# Fitting a nanobody to a tyrosine and its charged neighbours

A tyrosine at the end of a helix marks this site on the DNA-binding global transcriptional activator of the bacterial DLP12 prophage. All three binding loops (CDRs) of the starting nanobody meet it. Every structure and binding effect described here is computed, not measured.

Target sequence: MIYTSESLIKKRLRDEGTSFTEILRDTRMRYAKKLITSNSYSINVVAQKCGYNSTSYFICAFKDYYGVTPSHYFEKIIGVTDGINKTID

Starting nanobody: QVQLVESGGGLVQPGRSLRLSCAASGYTIRFSRLAWYRQAPGKQRELVASITIVGTTNYADSVKGRFTISRDNGKNTVYLQMNSLKPEDTAVYYCNVDAPEYWGQGTQVTVSS

Computed backbone of the complex, before any changes:
């Protein structure tokens, strides 16, 4: 039985493809966070700058990566300031 | 300036537990996705676990059910609880912060009889 050469080739192709996809996703999402934090662009412009043709798809990808929507992420930064009307004791 | 300092690594027998900590200074982790990666000799660095801003976790299949990532934003620290350790878990473990991207220097975990 010969398992190693074919299995190794398939594993390498999967690993390389996954690594590129993960690097691209990480790069896009890190850039998106930077742009949102700058408060210089609307969400659809941020999506476009990050290489997304669909704002809806961008919003889903961002939420999957960070756990919050882009708008909610912005609120959490302002939510640090949103506590300006709430005294923290 | 910004430092991520991992601790809690060491030599342990199979089936034992370790708890890794990564303390951040010069940077608040509150609005960051956090992750633990590992790299065994001769292998690519791989994602072990991640935790989102709101605490949603994700794990590599090889560690699911044995490892738990957690965060304490008040202590500016991310943890990796590693239970039921196996020899294949032997690696240098790195903590990671997403953007800006920061990495720790790593802590060695060796699982050997």
């Amino acid at each position: 039985m010969i398992y190693t050469s074919e299995s190794l080739i398939k594993k390498r192709l999967r690993d390389e493809g996954t690594s590129f996809t993960e690097i691209l996703r990480d790069t896009r999402m890190r850039y998106a966070k930077k742009l949102i934090t700058s408060n210089s662009y609307s969400i659809n412009v941020v999506a476009q700058k990050c290489g997304y043709n669909s704002t809806s798809y961008f919003i889903c990808a961002f939420k999957d990566y960070y756990g919050v929507t882009p708008s909610h992420y912005f609120e959490k930064i302002i939510g640090v300031t949103d506590g300006i009307n709430k005294t923290i004791d | 300036q910004v430092q991520l300092v991992e601790s809690g690594g060491g030599l342990v027998q199979p089936g034992r537990s370790l708890r890794l900590s990564c303390a951040a200074s010069g940077y608040t982790i509150r609005f960051s996705r956090l992750a633990w990666y590992r790299q065994a000799p001769g292998k690519q660095r791989e994602l072990v676990a991640s935790i989102t801003i709101v605490g949603t976790t994700n794990y590599a299949d090889s560690v699911k059910g044995r490892f738990t990532i957690s965060r304490d934003n008040g202590k500016n620290t991310v943890y990796l609880q590693m239970n039921s350790l196996k020899p294949e878990d032997t690696a240098v473990y790195y903590c990671n912060v997403d953007a800006p991207e920061y990495w720790g220097q790593g802590t060695q975990v060796t699982v050997s009889s």

Numbering runs sequentially along each chain, with no antibody scheme. The tyrosine is target Tyr66, and nearby target Arg30 and Lys33 supply positive charge. Each design is made from, and compared with, the best so far, called the parent.

## CDR2 and CDR3 around target Tyr66

What happens with T52N and V54D in CDR2, plus E101Q in CDR3?

Prediction: Affinity is predicted to be lower, so the parent stays. Binder Thr52 and Val54 rest against target Gly67, and binder Glu101 forms a salt bridge with target Arg30. Added polarity or lost charge could be responsible, but the design has no reliable pose to inspect.

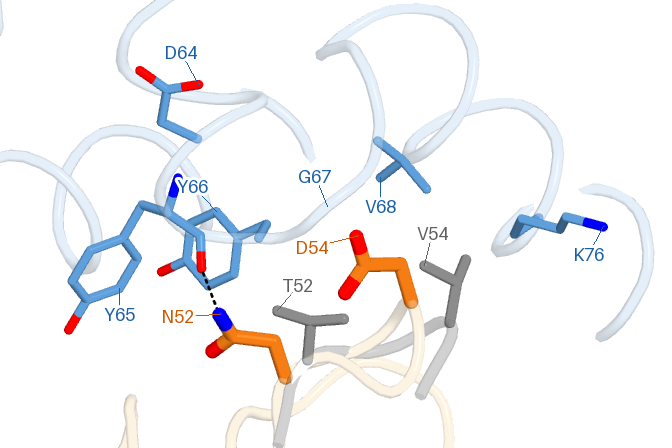
T52N and V54D near target Tyr66 and Gly67, with old side chains gray, new ones orange and target residues blue. Here and below, any dashes link polar atoms that lie close in one sampled model; the description keeps to bonds found in a majority of the models.

How do T52S and V54L fare?

Prediction: Predicted affinity is lower, and neither is kept. Serine removes a methyl group beside target Tyr66, while leucine adds bulk beside target Gly67. The fit may depend on shape, although the new contacts are uncertain.

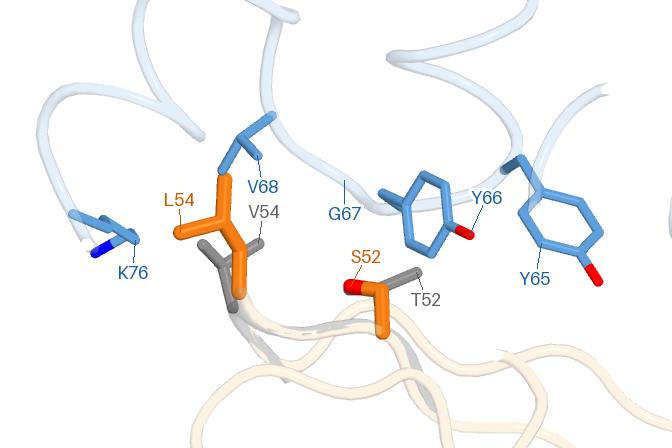
T52S and V54L overlaid on the earlier pose, near target Tyr66 and Gly67.

What do D98S and A99M do in CDR3?

Prediction: They lower predicted affinity and are dropped. Binder Asp98 pairs with target Lys33, and binder Ala99 lies against target Arg30. No dependable pose emerges, but serine cannot supply a salt bridge and methionine may crowd the helix.

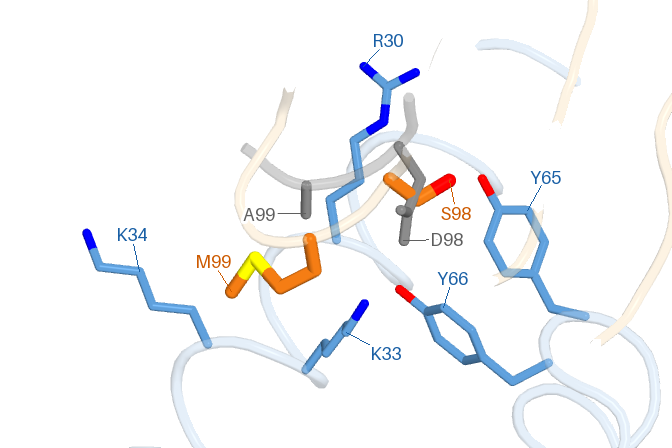
D98S and A99M beside target Arg30, Lys33 and Tyr66.

What about I53F alone, in CDR2?

Prediction: Predicted affinity is lower, so isoleucine stays. Binder Ile53 shares a backbone hydrogen bond with target Tyr66 and nestles against it and target Tyr73. Phenylalanine cannot be placed with confidence; its rigid ring may fit poorly where a branched chain sits.

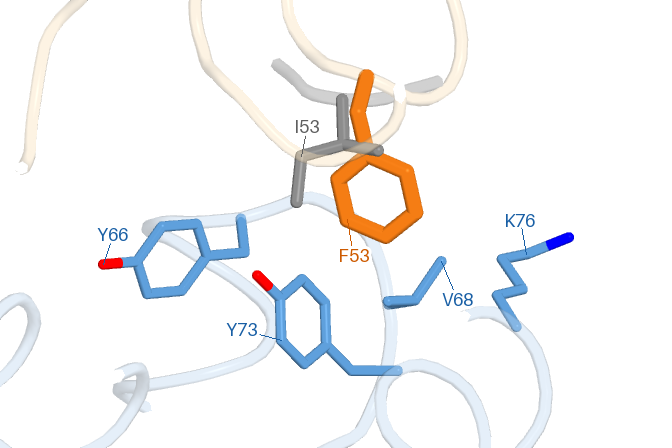
I53F beside target Tyr66 and Tyr73.

## CDR3 and the CDR1 edge

How does the binder respond to P100S in CDR3?

Prediction: Predicted affinity is higher, and this design becomes the parent. Binder Pro100 has no steady contact, and serine only grazes target Arg30. Elsewhere, binder framework Gln44 gains a hydrogen bond to the backbone of target Arg14. Binder Ala99 shifts from target Arg30 to Asp26, and binder Asp98 loses its backbone hydrogen bond to that arginine. Releasing proline's constraint may let the binder settle differently.

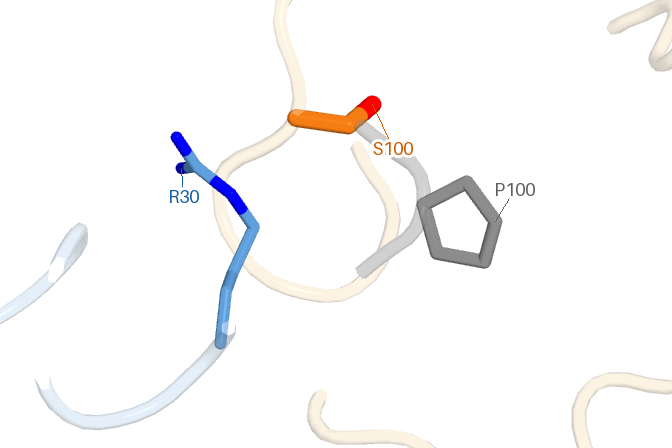
P100S near target Arg30, with the old binder overlaid on the new pose.

What follows from F31Y, I53L and E101K, one in each loop?

Prediction: The trio has lower predicted affinity and is set aside. Binder Phe31 and Ile53 both touch target Tyr73 and Lys76, while binder Glu101 now lacks a steady partner. An added hydroxyl or altered branching might disturb that packing, but the new arrangement is unresolved.

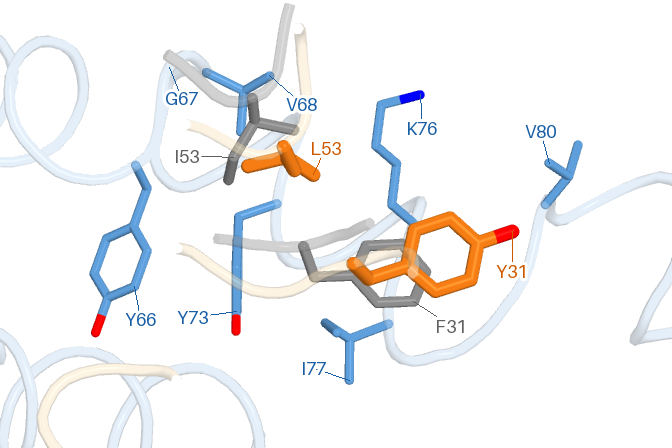
F31Y and I53L near target Tyr73, Lys76 and Val80.

What comes of R30E in CDR1 with E101P in CDR3?

Prediction: Predicted affinity is higher, and both carry forward. The binder's own Arg30 touches target Val80, whereas its glutamate replacement makes no lasting contact. Binder Pro101 brushes target Arg30, and binder Asp98 gains packing against target Lys33. These small shifts do not clearly explain the gain.

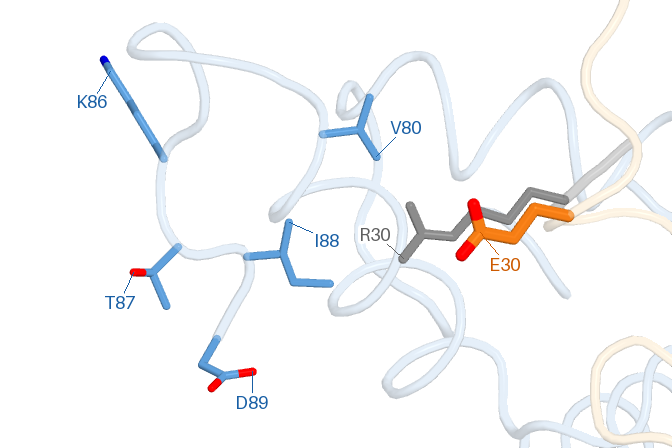
Binder R30E near target Val80 and Lys86.

How do A99S and S100G affect CDR3?

Prediction: They give much lower predicted affinity, leaving the parent in place. Binder Ala99 contacts target Asp26, and binder Ser100 skims target Arg30. With no trustworthy new pose, a poorly accommodated hydroxyl and a looser loop are only possibilities.

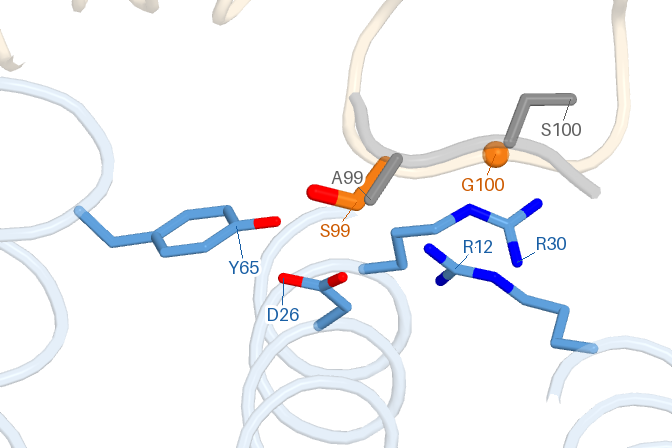
A99S and S100G overlaid on the earlier pose, near target Asp26 and Arg30.

What if I53F accompanies S100P and P101E?

Prediction: Predicted affinity is far lower, and the parent stands. Binder positions 100 and 101, both lightly touching target Arg30, revert to their starting residues. Phenylalanine, already unfavourable alone, may again disrupt packing at target Tyr66 and Tyr73, though its placement is uncertain.

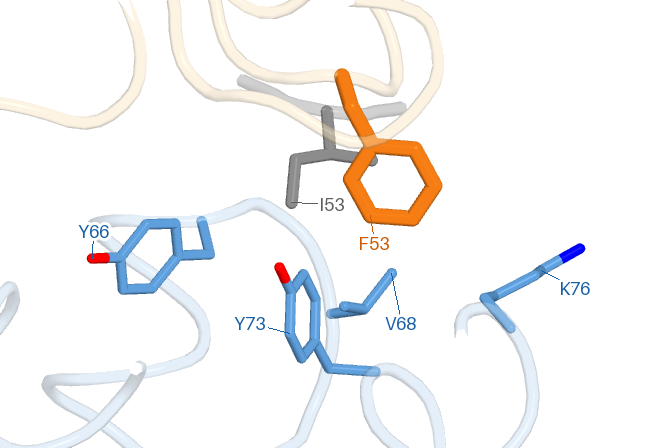
I53F among target Tyr66, Tyr73 and Lys76.

## The polar contacts at target Tyr65 and Lys33

What is the effect of R33Y in CDR1 with D98G in CDR3?

Prediction: Much lower predicted affinity rules out the pair. Binder Arg33 hydrogen-bonds to target Tyr65 and leans on target Tyr66, while binder Asp98 bridges to target Lys33. The new contacts are unknown, but both charged side chains are gone, and either loss could matter.

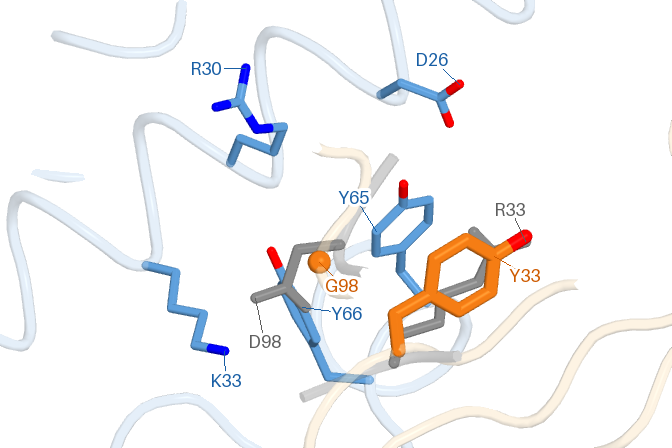
R33Y and D98G overlaid on the earlier pose, near target Lys33, Tyr65 and Tyr66.

How does S32Q in CDR1 combine with D98W and P101I?

Prediction: Predicted affinity is far lower, and none is retained. Binder Ser32 and Asp98 both engage target Lys33, while binder Pro101 just reaches target Arg30. The design finds no convincing pose; replacing a small acid with bulky tryptophan plausibly contributes.

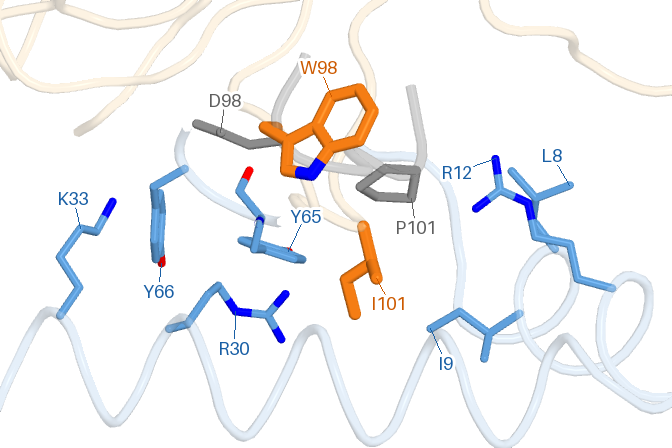
D98W and P101I near target Arg30 and Lys33.

Where do T52A and P101Y lead?

Prediction: They lead to much lower predicted affinity, so the parent remains. Alanine trims binder Thr52 where it meets target Tyr66 and Gly67, and tyrosine adds a large ring near target Arg30. Neither can be positioned reliably, and their effects cannot be separated.

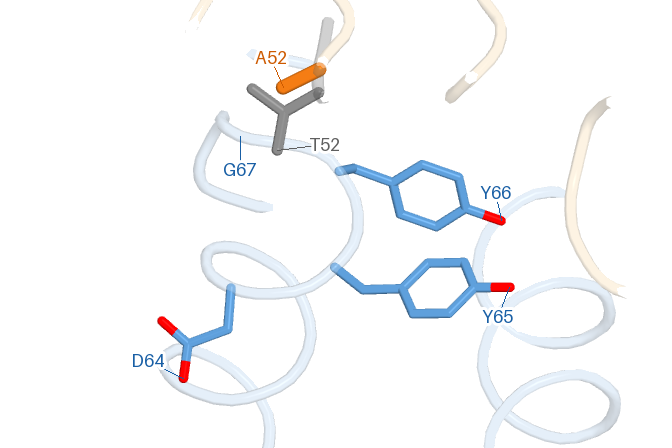
T52A beside target Tyr66 and Gly67.

What happens when Y27W in CDR1 joins A99H?

Prediction: The pair is discarded, with far lower predicted affinity. Binder Tyr27 lightly touches target Lys33, and binder Ala99 sits against target Asp26. Both replacements are larger, suggesting crowding, though no firm pose confirms it.

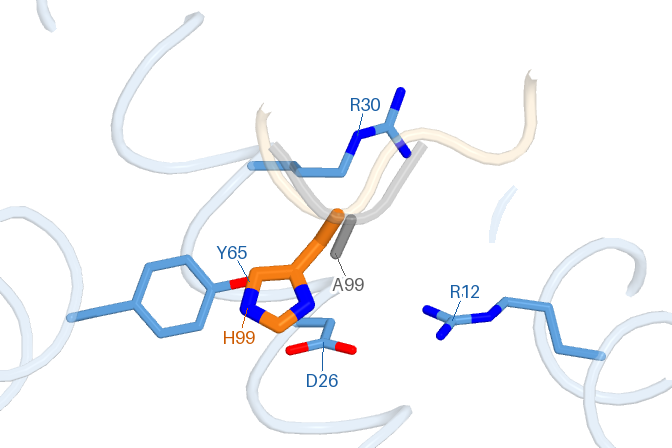
A99H overlaid on the earlier pose, near target Asp26 and Arg30.

How do R33Q and T52D compare with the parent?

Prediction: Predicted affinity is much lower, and both are dropped. Binder Arg33 and Thr52 together cover target Tyr65 through Gly67. The new geometry is unclear, but glutamine has less reach and aspartate may be costly to bury.

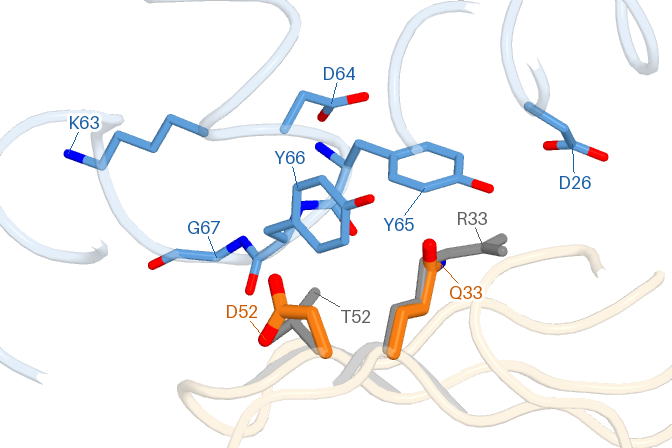
R33Q and T52D overlaid on the earlier pose, near target Tyr65, Tyr66 and Gly67.

What do S32D and P101E do together?

Prediction: They give higher predicted affinity and form the new parent. At binder position 32, a hydrogen bond to target Lys33 becomes a salt bridge. Binder Glu101 replaces a glancing contact with packing and a salt bridge at target Arg30. Binder Asp98 and Ala99 also settle against that arginine, while binder Phe31 loses its backbone hydrogen bond to target Lys33. Charge pairing probably helps, but neither change is tested alone.

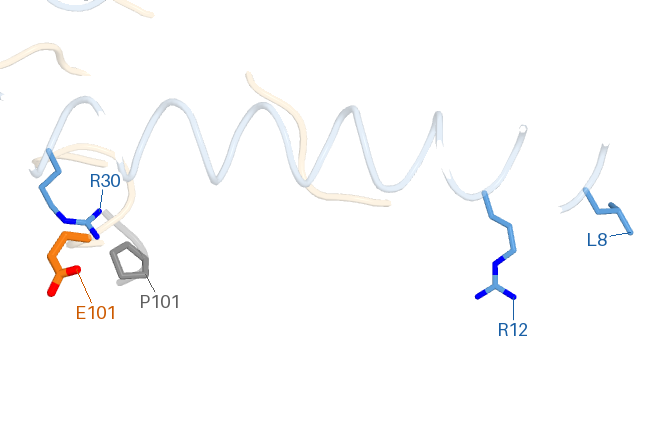
P101E near target Arg12 and Arg30.

## From the tyrosines to target Asp26 and Arg30

What results from I53K and A99V?

Prediction: Predicted affinity is far lower, so the parent is unchanged. Binder Ile53 lies against target Tyr66, Tyr73 and Lys76, and binder Ala99 now fits among target Asp26, Arg30 and Tyr65. Lysine may meet repulsion and valine may lack room, although the pose is undetermined.

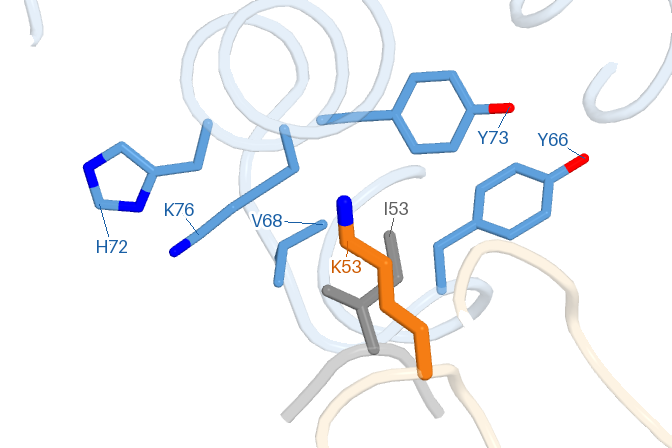
I53K near target Tyr66, Tyr73 and Lys76.

How does the combination R33Q, S100V and E101A fare?

Prediction: Its predicted affinity is much lower, and it is not kept. The parent's three residues make polar contacts with target Tyr65, Asp26 and Arg30, respectively. No clear pose results, but valine lacks serine's hydroxyl and alanine cannot form a salt bridge, which may account for the drop.

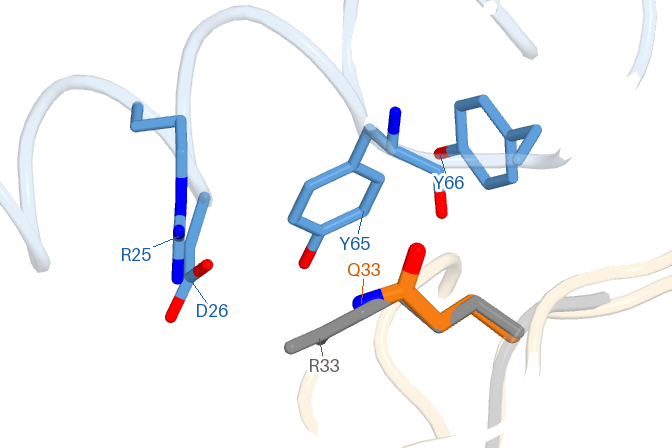
R33Q overlaid on the earlier pose, near target Asp26 and Tyr65.

What about Y27W, T52S and D98F?

Prediction: The parent stays, as predicted affinity is far lower. Target Lys33 has a hydrogen bond with binder Tyr27 and a salt bridge with binder Asp98. Both are probably sacrificed, along with some of binder Thr52's packing, though the new contacts cannot be assigned.

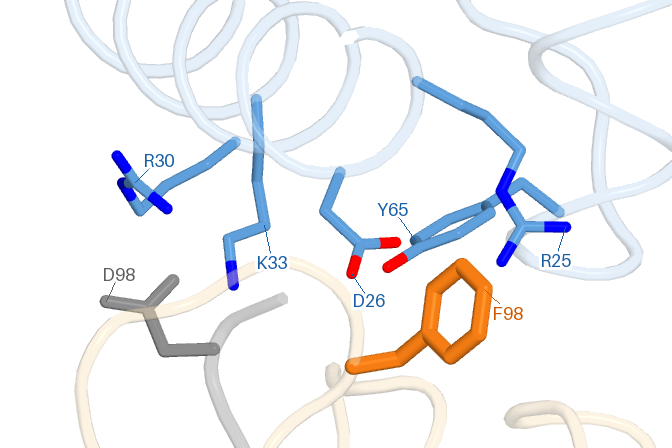
D98F overlaid on the earlier pose, near target Arg30 and Lys33.

What happens with A99G, S100P and E101R?

Prediction: Predicted affinity is higher, and all three are kept. Binder Gly99 only brushes alanine's former partners. Binder Pro100 trades serine's hydrogen bond to target Asp26 for packing across target Asp26, Thr27 and Arg30. Binder Arg101 still touches target Arg30, but like charges replace the salt bridge.

Elsewhere, target Asp26 gains a salt bridge with binder Arg33 and a hydrogen bond with binder framework Tyr37, and binder Asp98 now also pairs with target Arg30. The reshaped loop may allow these bonds to outweigh the repulsion, but no single change can take the credit.

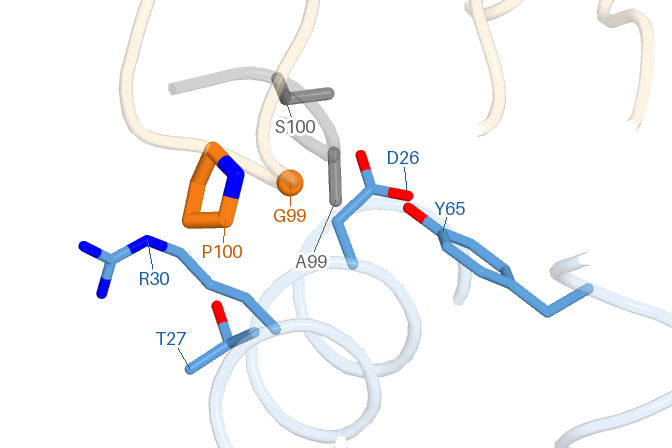
A99G and S100P near target Asp26, Thr27 and Arg30.

## The whole interface

This last design is the best overall, with far higher predicted affinity than the start. Its net changes are R30E, S32D, A99G and E101R, since position 100 returns to proline.

Final nanobody: QVQLVESGGGLVQPGRSLRLSCAASGYTIEFDRLAWYRQAPGKQRELVASITIVGTTNYADSVKGRFTISRDNGKNTVYLQMNSLKPEDTAVYYCNVDGPRYWGQGTQVTVSS

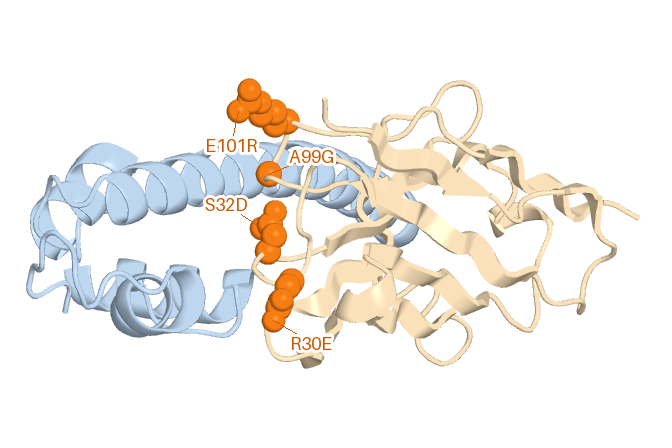
The final complex, with the target pale blue, the binder pale orange and side chains that differ from the start as orange spheres.

The predictions favor acids at binder positions 32 and 98, facing target Lys33 and, for Asp98, target Arg30 too. Binder Tyr27 adds a hydrogen bond to the lysine. They also favor the long, positive binder Arg33, which links target Asp26 to Tyr65 and Tyr66, and the compact, branched binder Thr52, Ile53 and Val54 around target Tyr66 and Gly67.

Binder positions 99 to 101 appear to work as a unit. The favored designs have alanine or glycine at 99, serine or proline at 100 depending on the neighbours, and no consistent charge at 101.

The clearest thing to avoid is phenylalanine at binder position 53. On the evidence of combined changes, the predictions also disfavor removing binder Arg33 or Asp98, enlarging position 27 or 99, and replacing the branched CDR2 residues.